Side-chain substitutions in a minibinder against a rosid terpene synthase domain protein

The target was a terpene synthase metal-binding domain-containing protein from rosids.

Target sequence: MGYDNLKEHGYHTIPFLKNAWADLCKAQLLEAKWFHSGYIPTFKEYIDNAWVSISGPVILSHACSLTLNSTTKDCLEHWKKHSNIIYCSSLIFRLADDLGTSVDELKRGDVPKSIQCYMRETDSSEEEAREYIRKLIDATWKKMNEEYLSLAHSTSSPTFILLLVSCIP

Starting minibinder: MSEAEELLEAGAYVFSRMMRRRGFRVKIEGYEDEDGNPVFEAEVYKPGSDEPVEIIVRASSAEDAIFEFFLELMRVMQ

Folding the sequences together gives this model.
């Protein structure tokens, strides 16, 4: 019972933020292990980790804590309710950052990125991989907008949704 | 190497990148001490300074050490 019923009377967002930072570090550690072993993940394997490793969730967790004037319980409830938006915005951020990296920098880079993972998995050209990723970004935006409109018409706070969307490049 | 120590090393990597992107020069180490306690040690040079700020964080878990060290870095960046 390290954080019992009294957490509502003190610094109640610290456990929420600690988990986000630990998750970021774990995601970065996994990428380092892939690099060290020479392992190139599948596209899905990469993405399932890399939306966290780009720091999207940790940035949004801090925004949630500061804006909602909330407890850990309140932040977790909003986090669960908006989980699709959090994932979509972080994924868009990850994929857009990957597209901004030059081929020469990727050849000198240590950690596989979405372009490299897709090319290896599908035996496609760089141009084909970039086109697939641009389409995925577009599809993810559409999904996120649909979630935003659905939540805006519910009991969910519009301010929290707007904060999440505003963190997207 | 234990899972906790691996996480501390990953944290040192994450924080080093974060600080360097903001123009700081840093030396950051994350490890378990002789008693198994998580530790972060750092020398942080503010932009334009040759005099480091020294930071030491010792905690009861890797997760606590990571977050407490993040708070110390935020104080230095102010």
């Amino acid at each position: 019972m390290g954080y019992d019923n009294l957490k509502e009377h003190g610094y109640h967002t610290i456990p929420f933020l600690k988990n986000a930072w630990a998750d970021l570090c774990k995601a970065q550690l996994l990428e380092a292990k892939w690099f060290h072993s020479g392992y190139i993940p599948t596209f899905k394997e990469y993405i399932d980790n890399a939306w966290v490793s780009i720091s999207g969730p940790v940035i949004l967790s801090h925004a949630c804590s500061l804006t909602l004037n909330s407890t850990t319980k309140d932040c977790l409830e909003h986090w669960k309710k908006h989980s699709n938006i959090i994932y979509c915005s972080s994924l868009i951020f990850r994929l857009a950052d990957d597209l901004g990296t030059s081929v020469d920098e990727l050849k000198r880079g240590d950690v596989p990125k979405s372009i490299q993972c897709y090319m290896r998995e599908t035996d496609s050209s760089e141009e084909e991989a970039r086109e697939y990723i641009r389409k995925l970004i577009d599809a993810t935006w559409k999904k996120m907008n649909e979630e935003y409109l659905s939540l805006a018409h519910s009991t969910s706070s519009p301010t929290f949704i707007l904060l999440l969307v505003s963190c997207i490049p | 190497m234990s899972e906790a120590e691996e996480l501390l090393e990953a944290g040192a990597y994450v924080f080093s990148r974060m600080m360097r992107r903001r123009g700081f020069r840093v030396k950051i180490e994350g490890y378990e001490d002789e008693d198994g306690n998580p530790v972060f040690e750092a020398e942080v040079y503010k932009p334009g300074s040759d005099e480091p700020v020294e930071i030491i964080v010792r905690a009861s878990s890797a997760e606590d050490a990571i977050f407490e060290f993040f708070l110390e870095l935020m104080r230095v960046m102010q």

All structures and binding effects described here were computed rather than measured, so however reasonable they look, they remain predictions.

The first design carried p.Glu63Trp, in the binder's second helix, and its predicted effect was negative. It traded a charged side chain for a bulky aromatic one, but neither this design nor the starting one docked convincingly, so no contact could be blamed. The starting sequence remained the incumbent.

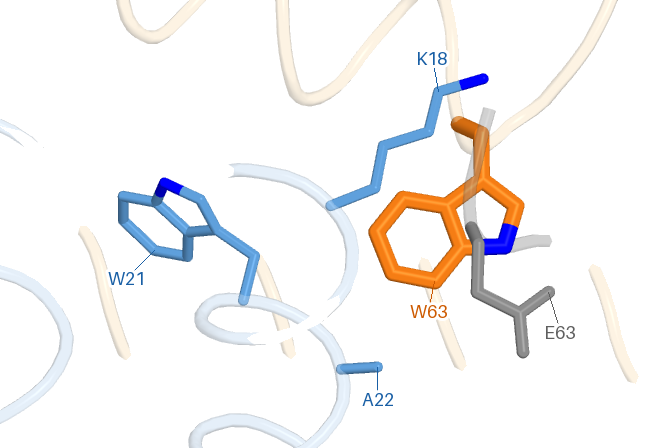
Close-up of p.Glu63Trp with target Lys18, Trp21 and Ala22, using gray for the old side chain, orange for the new and blue for target residues. Each close-up shows one of several predicted models, with close polar atoms joined by dashes; the description keeps to bonds found in a majority of the models.

In the first helix, p.Phe15Tyr was predicted to be deleterious. It added only a hydroxyl to the ring, and with the binding mode still uncertain, the cost had no structural explanation.

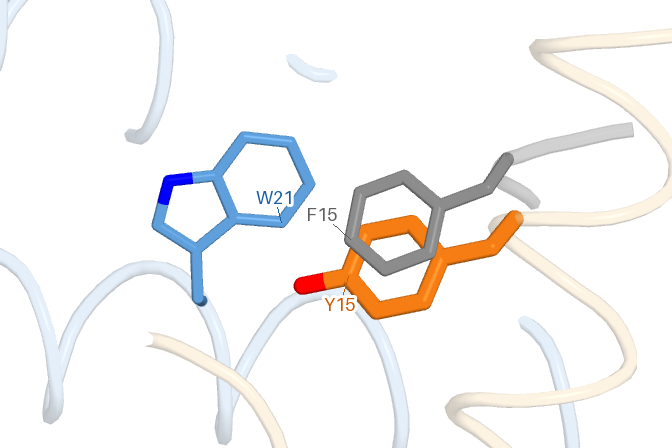
The p.Phe15Tyr substitution with target Trp21.

The substitution p.Glu6Val, in the same helix, was expected to hurt. Valine removes a charge and is less comfortable in a helix than glutamate, though there was no dependable complex in which to judge either effect.

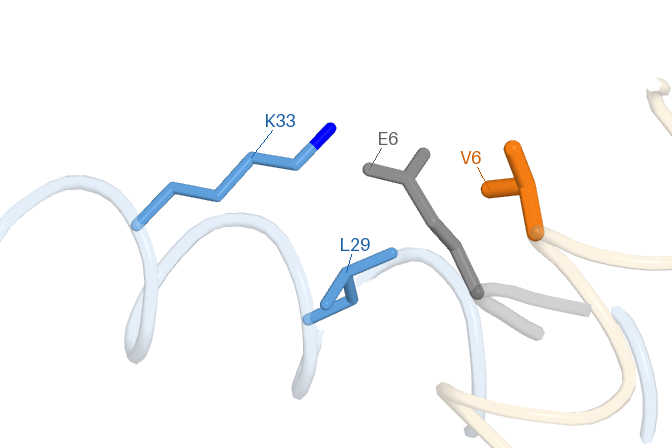
The p.Glu6Val substitution with target Leu29 and Lys33.

One residue along, p.Leu7His had a negative predicted effect. A polar ring replaced an aliphatic side chain, and the binder's placement stayed unresolved.

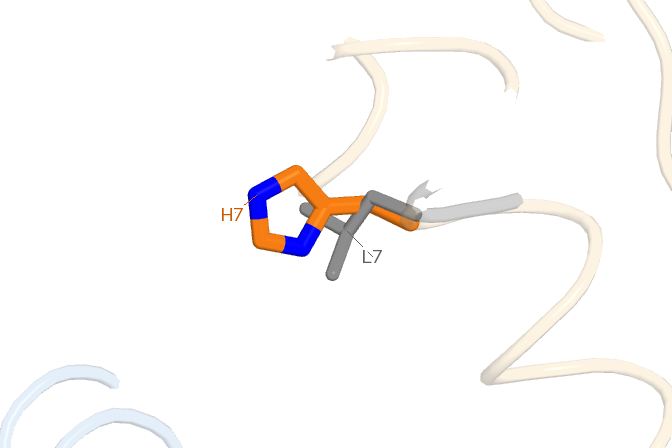
The p.Leu7His substitution, with the old binder superposed on the new pose.

Also in the first helix, p.Glu9Gln was predicted to be highly advantageous. The binder now docked in a credible way, although Gln9 itself made no lasting contact with the target. Removing a negative charge from an acidic stretch may have steadied the helix, but the contacts did not reveal the cause. This design became the incumbent.

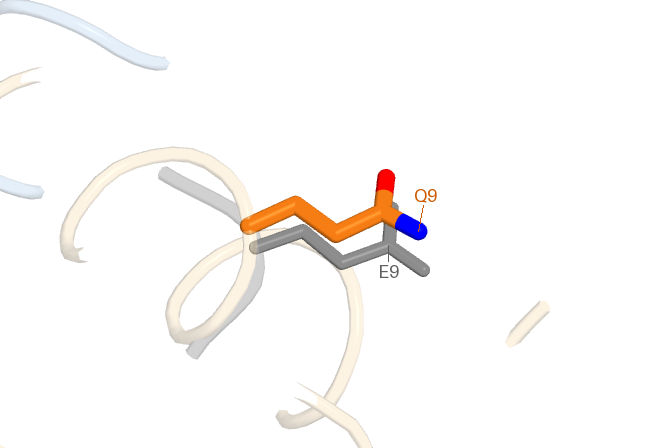
The p.Glu9Gln substitution, with no target residue near enough to draw.

On this new background, p.Glu63Trp was predicted to be severely damaging. In the incumbent, binder Glu63 lay against target Ala22 and formed a salt bridge with target Lys26. With tryptophan, the model could no longer place the binder reliably. An indole cannot supply the countercharge, and it was probably too bulky for this spot.

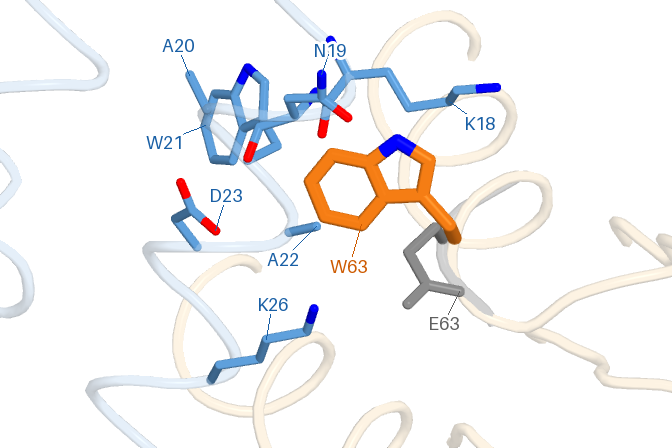
The p.Glu63Trp variant superposed on the earlier pose, with target residues including Lys18, Trp21, Ala22 and Lys26.

For p.Glu6Tyr, the predicted effect was strongly negative. Binder Glu6 had rested on target Leu29 while pairing with target Lys33, and the tyrosine design had no well-defined binding mode. Glutamate offers methylene groups to the leucine and a carboxylate to the lysine. Neither tyrosine nor the earlier valine offers that combination, which may be why both fared poorly.

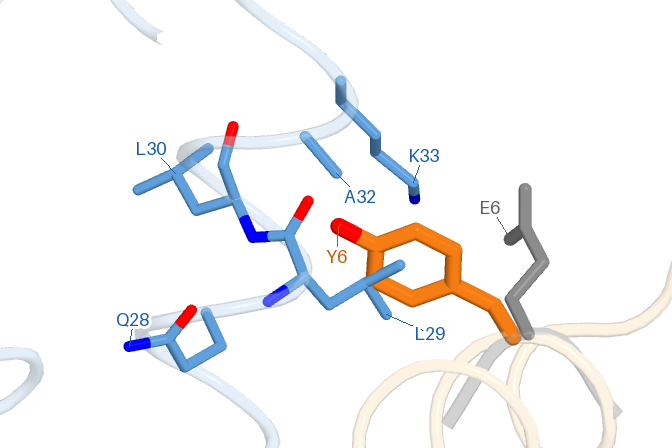
The p.Glu6Tyr variant superposed on the earlier pose, with target residues including Gln28, Leu29 and Lys33.

The next design, p.Glu54Tyr in the binder's third strand, was expected to help. Neither side chain engaged the target consistently, but binder Ile66 gained a contact with target Trp21. Tyrosine is well suited to a β-strand and may have firmed up the scaffold behind the helices. It joined Gln9 in the incumbent.

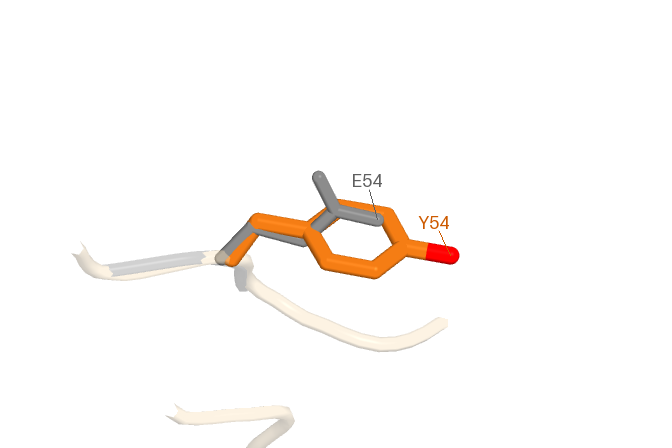
The p.Glu54Tyr substitution, with no target residue in range.

With Tyr54 in place, p.Glu63Trp was tried again and was predicted to be highly deleterious. Glu63 had still been touching target Ala22 and pairing with Lys26, and the docking again became uncertain without it. The altered strand evidently did nothing to accommodate tryptophan.

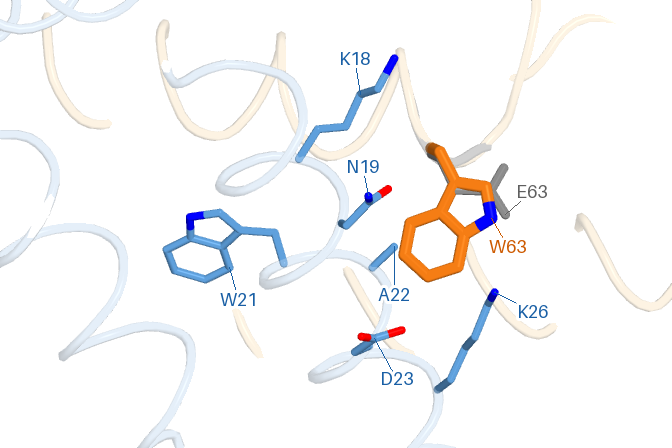
The p.Glu63Trp variant superposed on the earlier pose, with target residues including Trp21, Ala22, Asp23 and Lys26.

In the second helix, p.Phe69Met was expected to hurt considerably. Neither residue had a persistent contact with the target, yet the damage spread across both helices. Binder Val14 left target Leu24, Glu63 lost its salt bridge to target Lys26, and Ile66 came away from target Trp21. The rigid ring probably braced the binder's own core in a way that flexible methionine could not.

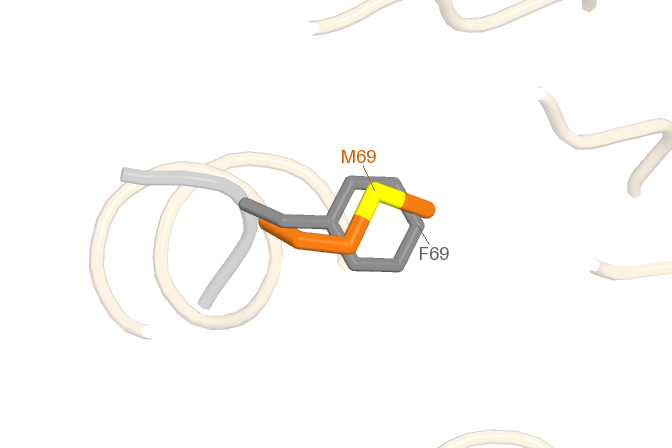
The p.Phe69Met substitution, with no target residue close enough to show.

At the binder's N-terminus, p.Met1Pro was predicted to be damaging. This loop position held no stable contact with the target before or after. The packing of binder Ile66 on target Trp21 disappeared, but how the proline brought that about was unclear.

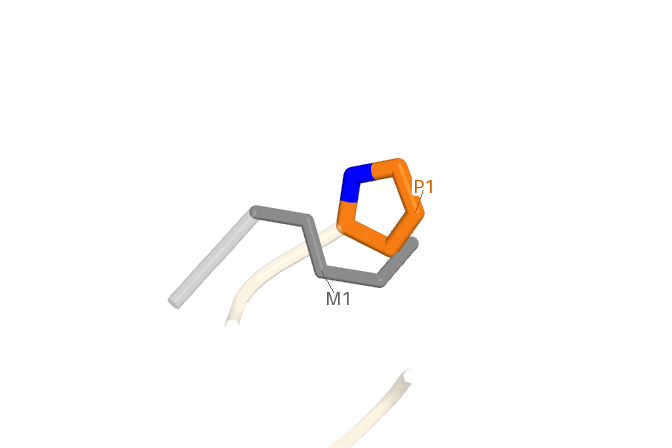
The p.Met1Pro substitution, with no target residue nearby.

The design with p.Glu63Tyr had a strongly negative predicted effect. Glutamate's contact with target Ala22 and its salt bridge to Lys26 gave way to an unresolved complex. Tyrosine is smaller than tryptophan and carries a hydroxyl, yet it also failed as a replacement, suggesting that the site disfavored large, uncharged rings.

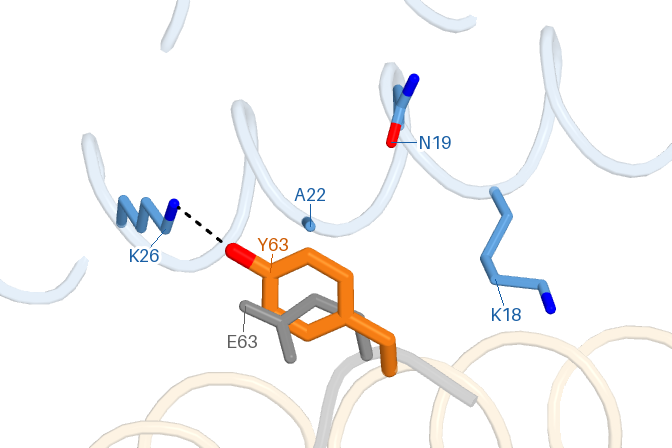
The p.Glu63Tyr substitution with target Lys18, Asn19, Ala22 and Lys26.

Back in the first helix, p.Leu7Tyr was predicted to be severely deleterious. Binder Leu7 had nestled against target Cys25 and Lys26, whereas the tyrosine design found no trustworthy placement. Taken with the earlier histidine, this suggested that a flat, partly polar ring fitted that surface less well than a branched aliphatic group.

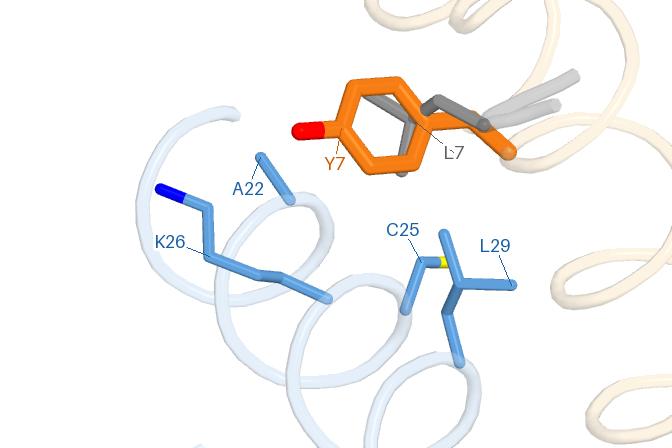
The p.Leu7Tyr substitution with target Ala22, Cys25, Lys26 and Leu29.

At the binder's C-terminus, p.Gln78Glu was predicted to be neutral. Gln78 had leaned on target Tyr3, while Glu78 brought a negative charge close to target Asp4. Such a pairing is normally repulsive, but a mobile chain end may have made it cheap. With no clear gain, the incumbent kept glutamine.

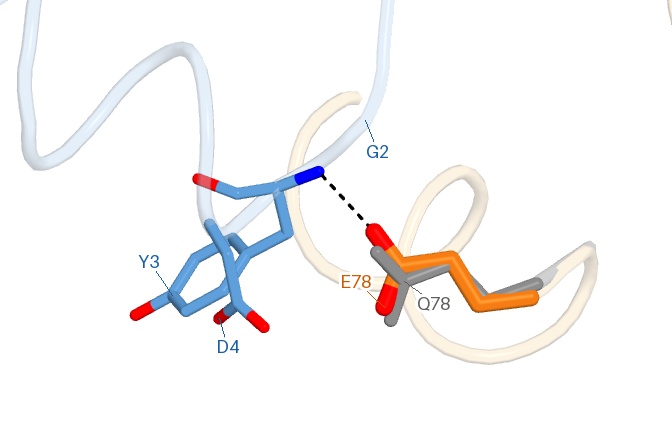
The p.Gln78Glu substitution with target Gly2, Tyr3 and Asp4.

The first-helix substitution p.Tyr13Thr was predicted to be beneficial. Binder Tyr13 had only grazed target Gln28, and the smaller threonine made no sustained contact. Shedding a large ring at the rim may have let the helix settle, though the contacts did not establish this. Binder Ile66 also lost its packing on target Trp21, so that contact was not a dependable guide to the outcome. Thr13 was carried into the incumbent.

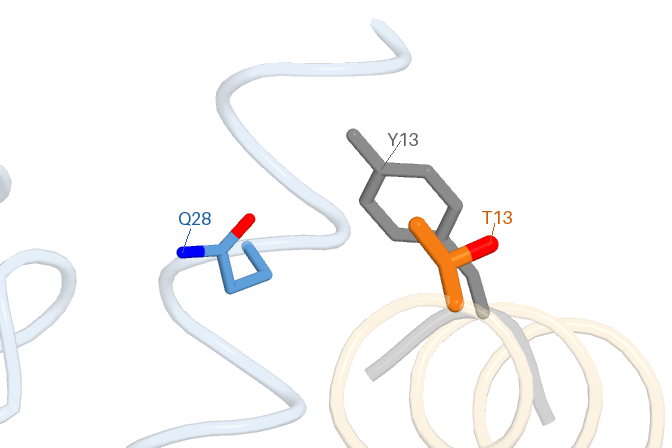
The p.Tyr13Thr substitution with target Gln28.

In the second helix, p.Phe67Ala was expected to hurt badly. Binder Phe67 had sat among target Ile14, Leu17, Lys18 and Trp21, and with alanine the docking lost its definition. A methyl group cannot cover a patch made of aliphatic side chains, a lysine stem and an indole, so the ring was probably a principal hydrophobic anchor.

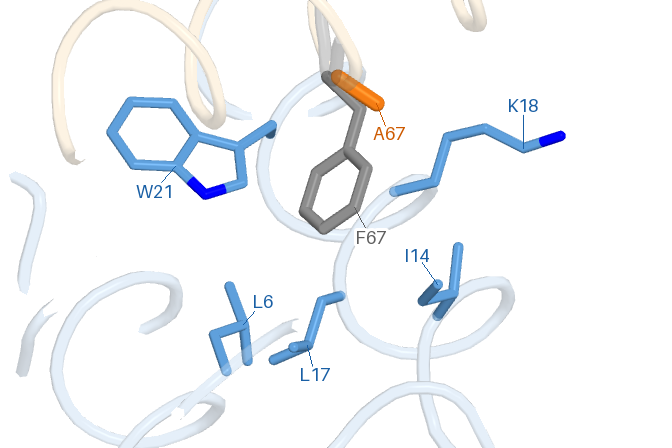
The p.Phe67Ala variant superposed on the earlier pose, with target Leu6, Ile14, Leu17, Lys18 and Trp21.

The best design overall was therefore p.Glu9Gln + p.Tyr13Thr + p.Glu54Tyr. Its predicted binding was far better than that of the starting design, and its interface was modelled with confidence, even though none of the new side chains made a steady contact with the target.

Final minibinder: MSEAEELLQAGATVFSRMMRRRGFRVKIEGYEDEDGNPVFEAEVYKPGSDEPVYIIVRASSAEDAIFEFFLELMRVMQ

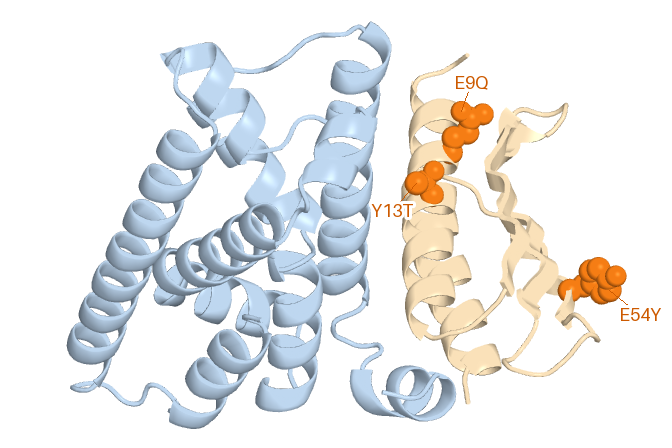
The final complex, with the target in pale blue, the binder in pale orange and the side chains that differ from the start as orange spheres.

Against this target, the predictions favored two binder helices laid over a largely helical surface, with a hydrophobic center around target Trp21. Binder Phe67 covered target Ile14, Leu17, Lys18 and Trp21, and appeared to need its large nonpolar side chain. Binder Phe15 and Phe70 also met Trp21, with Phe70 reaching target His62. Aliphatic groups suited the adjoining surface: binder Leu7 on target Cys25 and Lys26, Ile66 on Cys25, Ala10 on Leu29, and Val14 on Leu24 and Gln28. Binder Leu71, Met74 and Arg75 gathered around target Tyr3.

Around that center, the models favored acidic side chains near the target's lysines. Binder Glu6 lay on target Leu29 and paired with Lys33, while Asp64 paired with target Lys18. Glutamate was also preferred at binder position 63, against target Ala22, although the final model lacked its earlier salt bridge to Lys26. Binder Arg17 added a hydrogen bond to target Gln28. Many of these positions were never varied, so their roles rested on the modelled structure alone.

The predictions argued against aromatic rings at binder positions 6, 7 and 63, against valine at position 6, and against shrinking Phe67. They also disfavored methionine in place of the apparently structural Phe69, proline at the N-terminus and, on an uncertain early model, tyrosine at position 15. What they favored was keeping the anchors and charge pairs intact while adjusting the residues around and behind them.